The target is a MaoC-like domain-containing protein from Gordonia.

Target sequence: MDKLYGDDLRVGTVYRFGRHEVTHDELVEFAQKWDPQDFHSDAAAADDGAYDGLIASGVHTMAINQRLSVEAMYRHWHVIAGRSVDVRFLRPVRVGDVLSGQGEIMRIDHEPDRRRAFVAVERTLTNQTGRQVLAVSTTLYVHLAPTPGDQLRSRAAP

Starting binder: SVLEEILKAFSKLSPEQLAKLNQGGARLRIDFIYPGDDDDDDFGDYNNFTPVIKITFEDDDYDDDN

Computed backbone of the complex, before any changes:
Amino acid sequence: MDKLYGDDLRVGTVYRFGRHEVTHDELVEFAQKWDPQDFHSDAAAADDGAYDGLIASGVHTMAINQRLSVEAMYRHWHVIAGRSVDVRFLRPVRVGDVLSGQGEIMRIDHEPDRRRAFVAVERTLTNQTGRQVLAVSTTLYVHLAPTPGDQLRSRAAP
Amino acid sequence: SVLEEILKAFSKLSPEQLAKLNQGGARLRIDFIYPGDDDDDDFGDYNNFTPVIKITFEDDDYDDDN
């Protein structure tokens, strides 16, 4: 499939994410590798029955949201670069949670002088009980499609 | 990488700030600042530059301090 340019995107388009189950091993392995401070009390992790209060690192939750976003949206776009990310941590994520999500295009401003579009996207992750665990406002740049006028320079407007 | 910069920022949070991230009620702002952003840069080197990453943690704790 060909990637989309900013010209192809539409405000109000909703991209449904796939589902992600947070397993015990995934949660512990991520934290041990990337954020071990969150799991100080998890020294009792040798006792597998002690995971009732175990929660995922906030970074892990962000990584899940990002992977789902890439799969549903960003790998299908001619993305230039991210500009800002505003993350709201709304609820803990626990072992056994099943996360799903969506992204909605809220704003597109064309900047033809820079051959790019400014795009604002609102993303959410929701757990199996219908409660939001993460809300993320993102701004990024996406390439504009080349036009025939770019090569020939349309008649200059005075 | 961007992941490494985010992890570094998390490592600077106090235990109270980290608890808010884990329990809910925290907000984290990440801005990507790219050097050499000219008006005329027709292709930009965004893919070739590591951005400066600015991270702001918003804590709504209103407890008094001296």

All structures and effects described here come from computation, and none has been measured in the laboratory.

We begin with E5N+N22D+F43D in the binder, and predicted binding is essentially unchanged. Position 22, in the second helix, trades contact with target I55 for hydrogen bonds to H40 and the G58 backbone. Its new charge lies near target D35, which may cancel the benefit. Positions 5 and 43 make no lasting contact. The starting design remains the current lead.

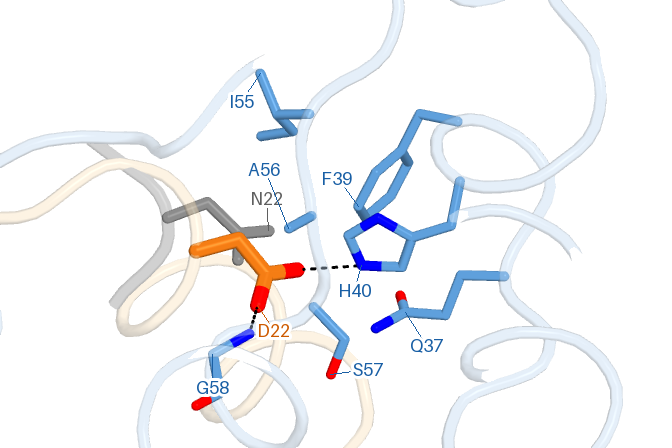
N22D near target H40, I55, S57 and G58, with the old side chain gray, the new one orange and target residues blue. The close-ups each come from a single predicted structure, whose polar contacts are dashed; the text goes by what most predictions agree on, which may be fewer bonds.

With G24S+R27Y, predicted binding again stays level. In the binder's strand, Y27 lies against target D86 and R88 as arginine did, with a hydrogen bond replacing the salt bridge to D86. Loop residue S24 adds a hydrogen bond to the backbone of target L90. Neither replacement is kept.

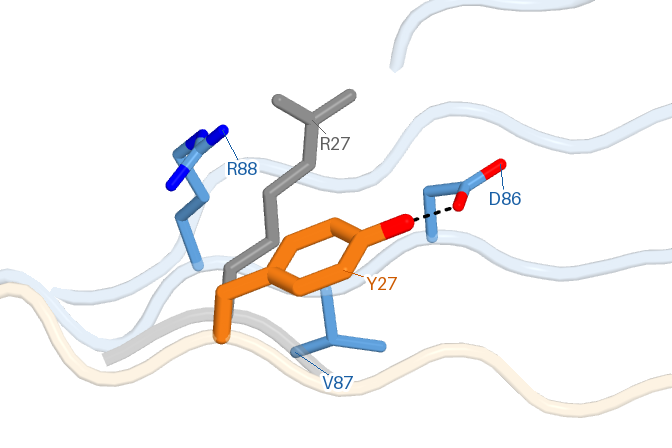
R27Y beside target D86, V87 and R88.

The next step, L28N, sharply reduces predicted binding. Binder L28 pairs its backbone with target V87 and rests against F89. The variant cannot be placed reliably, so we can only infer that a polar amide suits this greasy spot poorly. Leucine stays.

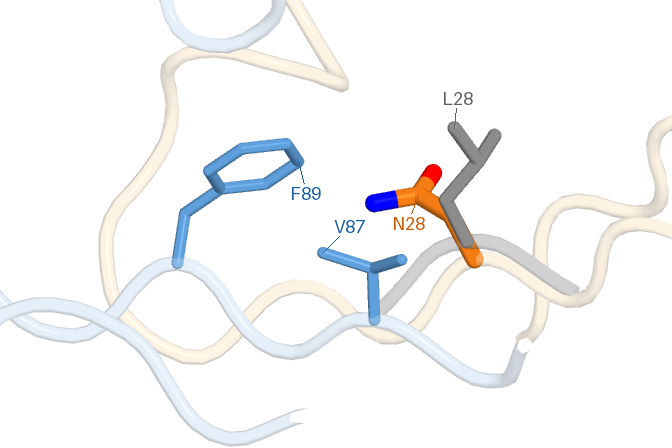
L28N with target V87 and F89.

Now take N22A+D37E, which improves predicted binding. Binder A22 fits against target I55 and S57, while loop position 37 gives up its salt bridge to target R114. A snug fit for the small methyl group is a plausible cause, although this step does not separate the two replacements. Both enter the current lead.

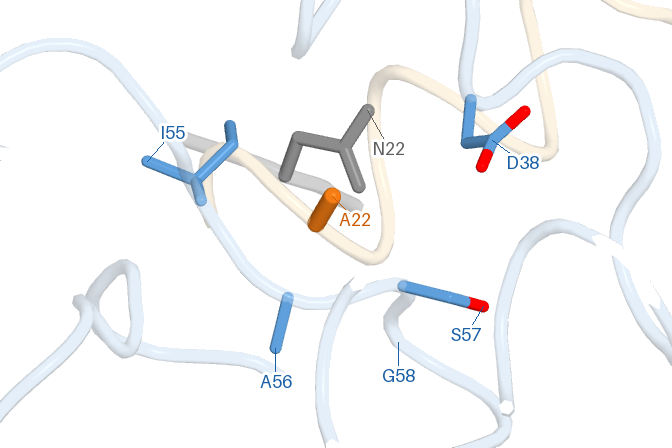
N22A among target I55, A56, S57 and G58.

R29E+D41L+D65A leaves predicted binding about the same. Strand residue E29 brings a negative charge close to target D86, loop residue L41 finds target Y141, and position 65 stays out of contact. The binder also shifts, so gains and losses may be balancing. We keep the current lead.

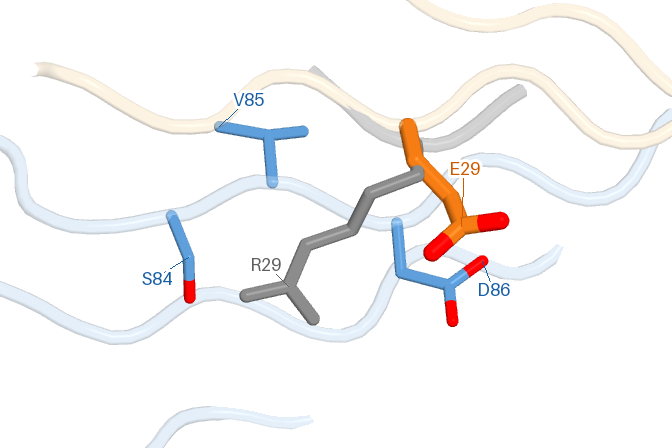
R29E opposite target S84, V85 and D86.

Predicted binding also holds steady with F10L+L28M. In the first helix, L10 only grazes the target where phenylalanine lay against V59 and M62. Binder M28 retains target V87 and F89 and reaches M62, suggesting that another hydrophobic side chain can serve here. The pair is not adopted.

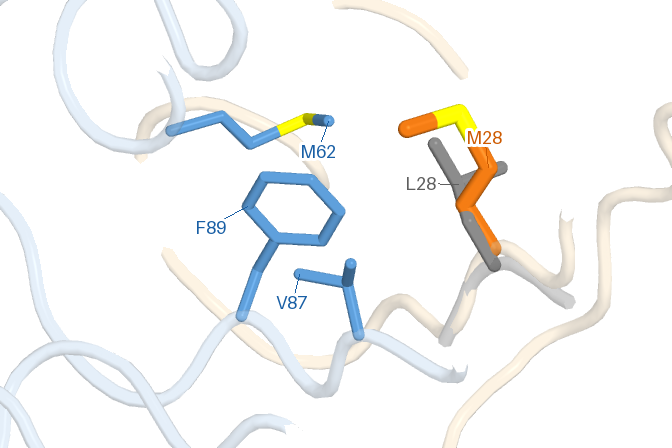
L28M with target M62, V87 and F89.

After E37Q+F49A+Y62I, there is no real change in predicted binding. These binder loop positions had at most a glancing contact before and have no stable one afterward, so there was probably little to lose. The current lead stands.

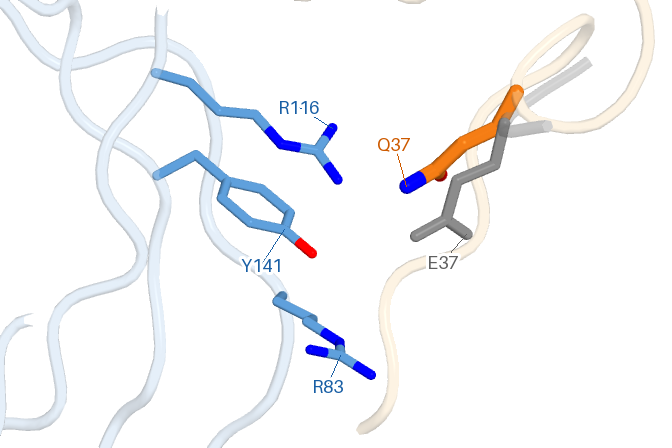
E37Q near target R83, R116 and Y141.

F32E reduces predicted binding by a wide margin. This strand position keeps its backbone hydrogen bond to target R83 but loses contact with G82, and binder A22 comes away from target I55 and S57. An acid beside an arginine may look attractive, yet it apparently cannot replace the broad surface of the ring. We retain F32.

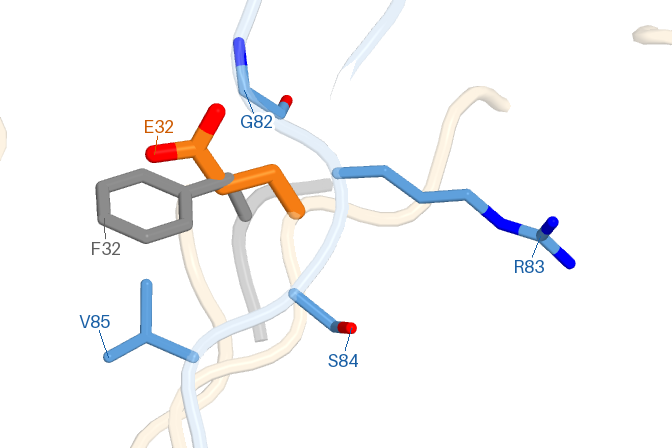
F32E against target G82, R83, S84 and V85.

On its own, F43D makes no appreciable difference to predicted binding. Neither side chain engages the target steadily from this binder loop, and the replacement is dropped.

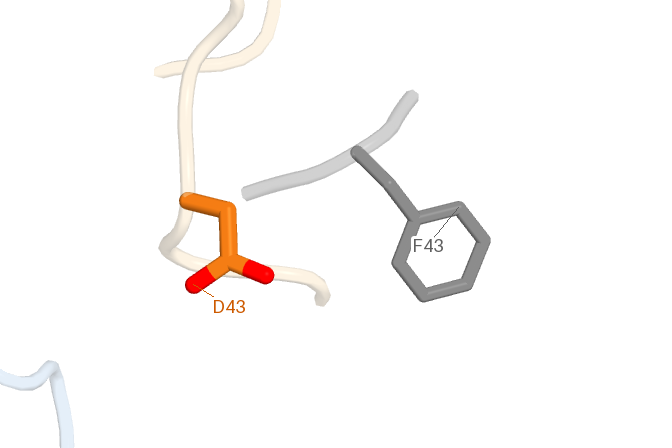
F43D, with the old binder laid onto the new pose and no target residue close enough to draw.

With L21F+D40N, predicted binding is reduced. Helix position 21 still meets target F89, and loop position 40 still skims target R114. Elsewhere, binder F10 loses target M62, A22 loses target S57, and D60 loses a salt bridge to target R88. The larger ring may disturb the seating, but either replacement could be responsible, and both are discarded.

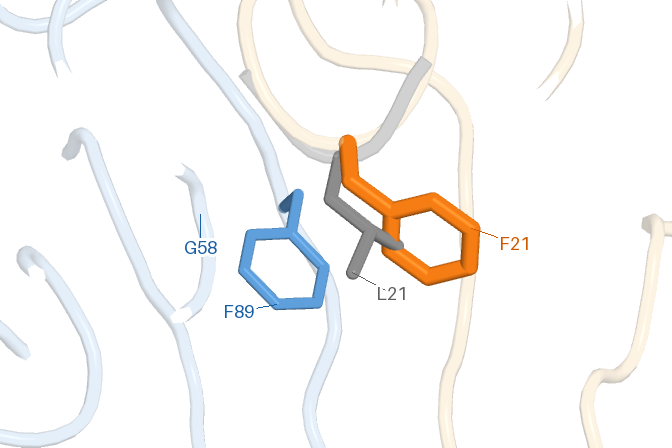
L21F beside target G58 and F89.

Next comes A22V, and predicted binding is greatly reduced. Valine touches target F39, Y51 and I55, whereas alanine sat against I55 and S57. The contacts alone do not explain so large a drop, though a branched side chain may be too bulky here. Alanine stays.

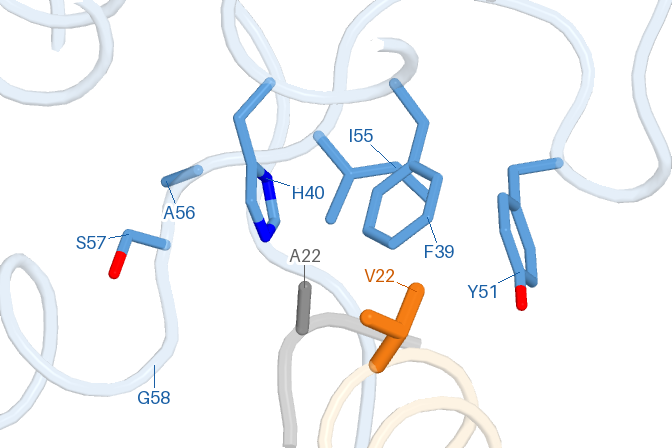
A22V among target F39, Y51, I55 and S57.

Q23Y+D41Y+D42N keeps predicted binding roughly where it was. In the second helix, Y23 settles against target Y51. In the loop, Y41 finds no steady partner and N42 forfeits a salt bridge to target R115. These effects may offset each other, and nothing is carried forward.

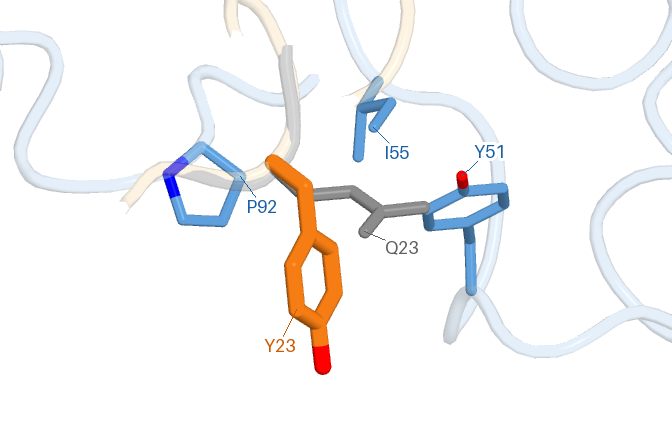
Q23Y with target Y51, I55 and P92.

For L18R+L21S+G44F, predicted binding is improved. In the second helix, R18 turns a simple contact with target D35 into a salt bridge, and the smaller S21 still reaches target F89. Loop residue F44 has no stable contact. Pairing opposite charges is an appealing explanation, but it is not tested alone. All three replacements join the current lead.

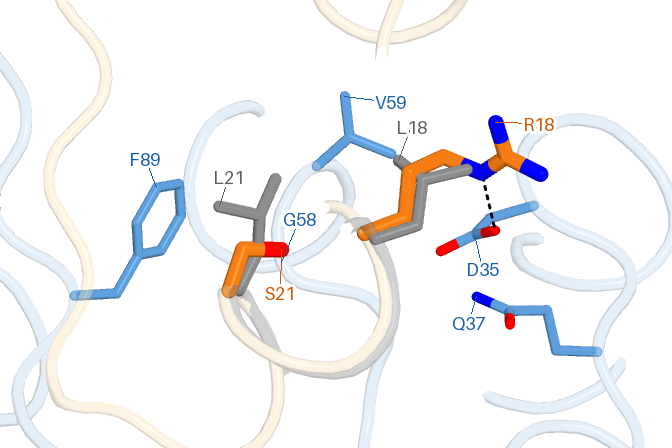
L18R+L21S near target D35, Q37 and F89.

V2M+A22D reduces predicted binding. Binder position 2 has no steady partner before or after. D22 gains a hydrogen bond to the backbone of target G58 but gives up alanine's fit against I55 and S57. That bond may not repay the cost of drawing a charged group out of water. The current lead is retained.

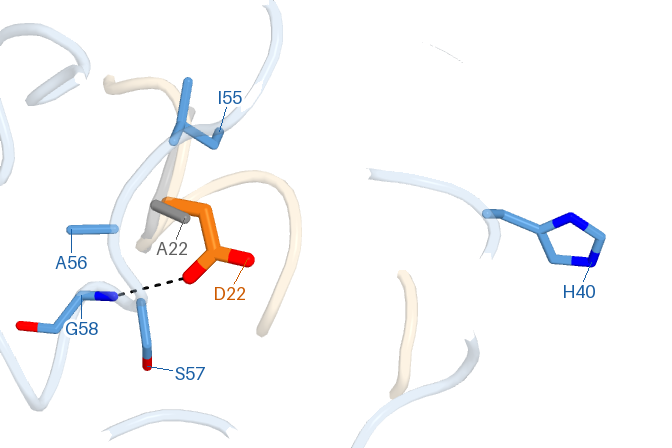
A22D among target H40, I55, S57 and G58.

The single replacement I6Y improves predicted binding. Isoleucine in the first helix only brushed target M62, whereas tyrosine lies against M62 and Q66 and hydrogen-bonds to Q66. Binder F10 also picks up target M62 and F89. Tyrosine seems to suit this mixed surface, offering a ring to the methionine and a polar group to the glutamine. This becomes the current lead.

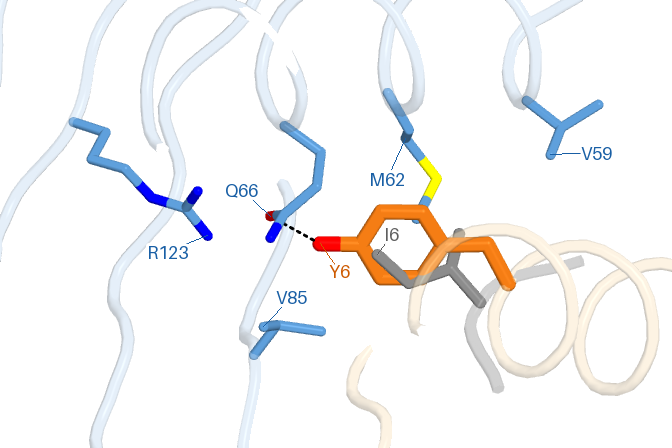
I6Y beside target V59, M62 and Q66.

At the step I30F, predicted binding is reduced. This strand position keeps its backbone bond to target V85, and the ring adds contact with M62, V85 and V87. However, binder Y6 loses its hydrogen bond to target Q66, and binder L28 loses target M62. The ring probably crowds its neighbors, and we stay with isoleucine.

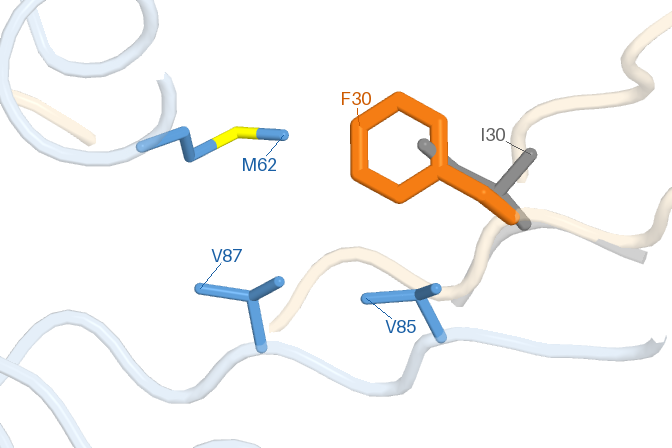
I30F against target M62, V85 and V87.

G24V brings a large reduction in predicted binding. In the loop just before the strand, valine presses on target R91 and P92, where glycine made only faint contact. Meanwhile, binder V2 loses target Q66, and Y6 loses its hydrogen bond to that residue. Since serine was tolerated here alongside R27Y, the trouble may be valine's branched bulk. Glycine is kept.

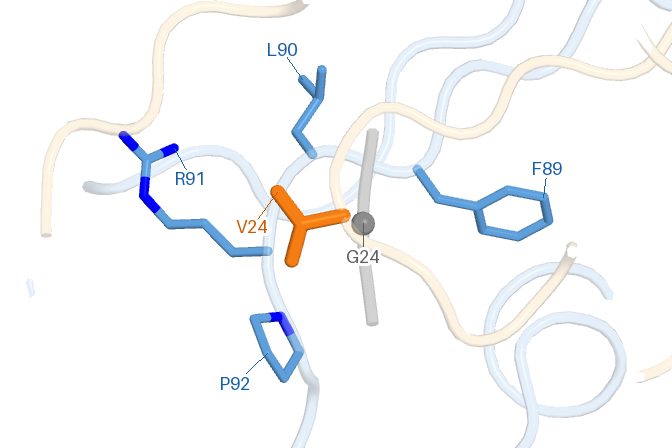
G24V near target F89, L90, R91 and P92.

The best design overall therefore carries I6Y+L18R+L21S+N22A+D37E+G44F. Its predicted binding is greatly improved over the start, and its interface is modelled with confidence.

Final binder: SVLEEYLKAFSKLSPEQRAKSAQGGARLRIDFIYPGEDDDDDFFDYNNFTPVIKITFEDDDYDDDN

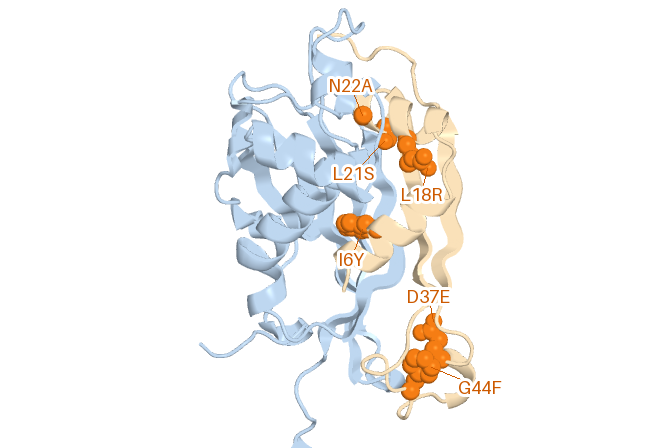
The whole final complex, with the target pale blue, the binder pale orange and side chains that differ from the start as orange spheres.

So what does this target want from a binder? The predictions favor a strand whose backbone, at binder positions 25, 26, 28, 30 and 32, pairs with target F89, V87, V85 and R83. Along it, they favor a hydrophobic side chain at 28, isoleucine over phenylalanine at 30, and the aromatic ring at 32. Binder R27 and R29 form salt bridges with target D86, though each was replaced without net cost in a combined step.

In the helices, the favored design covers target W34, V59 and M62 with binder Y6, L7 and F10, and the tyrosine also bonds to target Q66. It places a small alanine at 22 against target I55 and S57 and, on less direct evidence, benefits from a positive charge at 18 facing target D35. Beyond the strand, binder Y34 and Y46 rest on target A81, while binder E37 and D38 pair with target R83 and R114.

The predictions argue against asparagine at binder position 28, acids at 22 or 32, and valine at 22 or 24. They also give little reward for added contact when it comes at the expense of interactions already in place.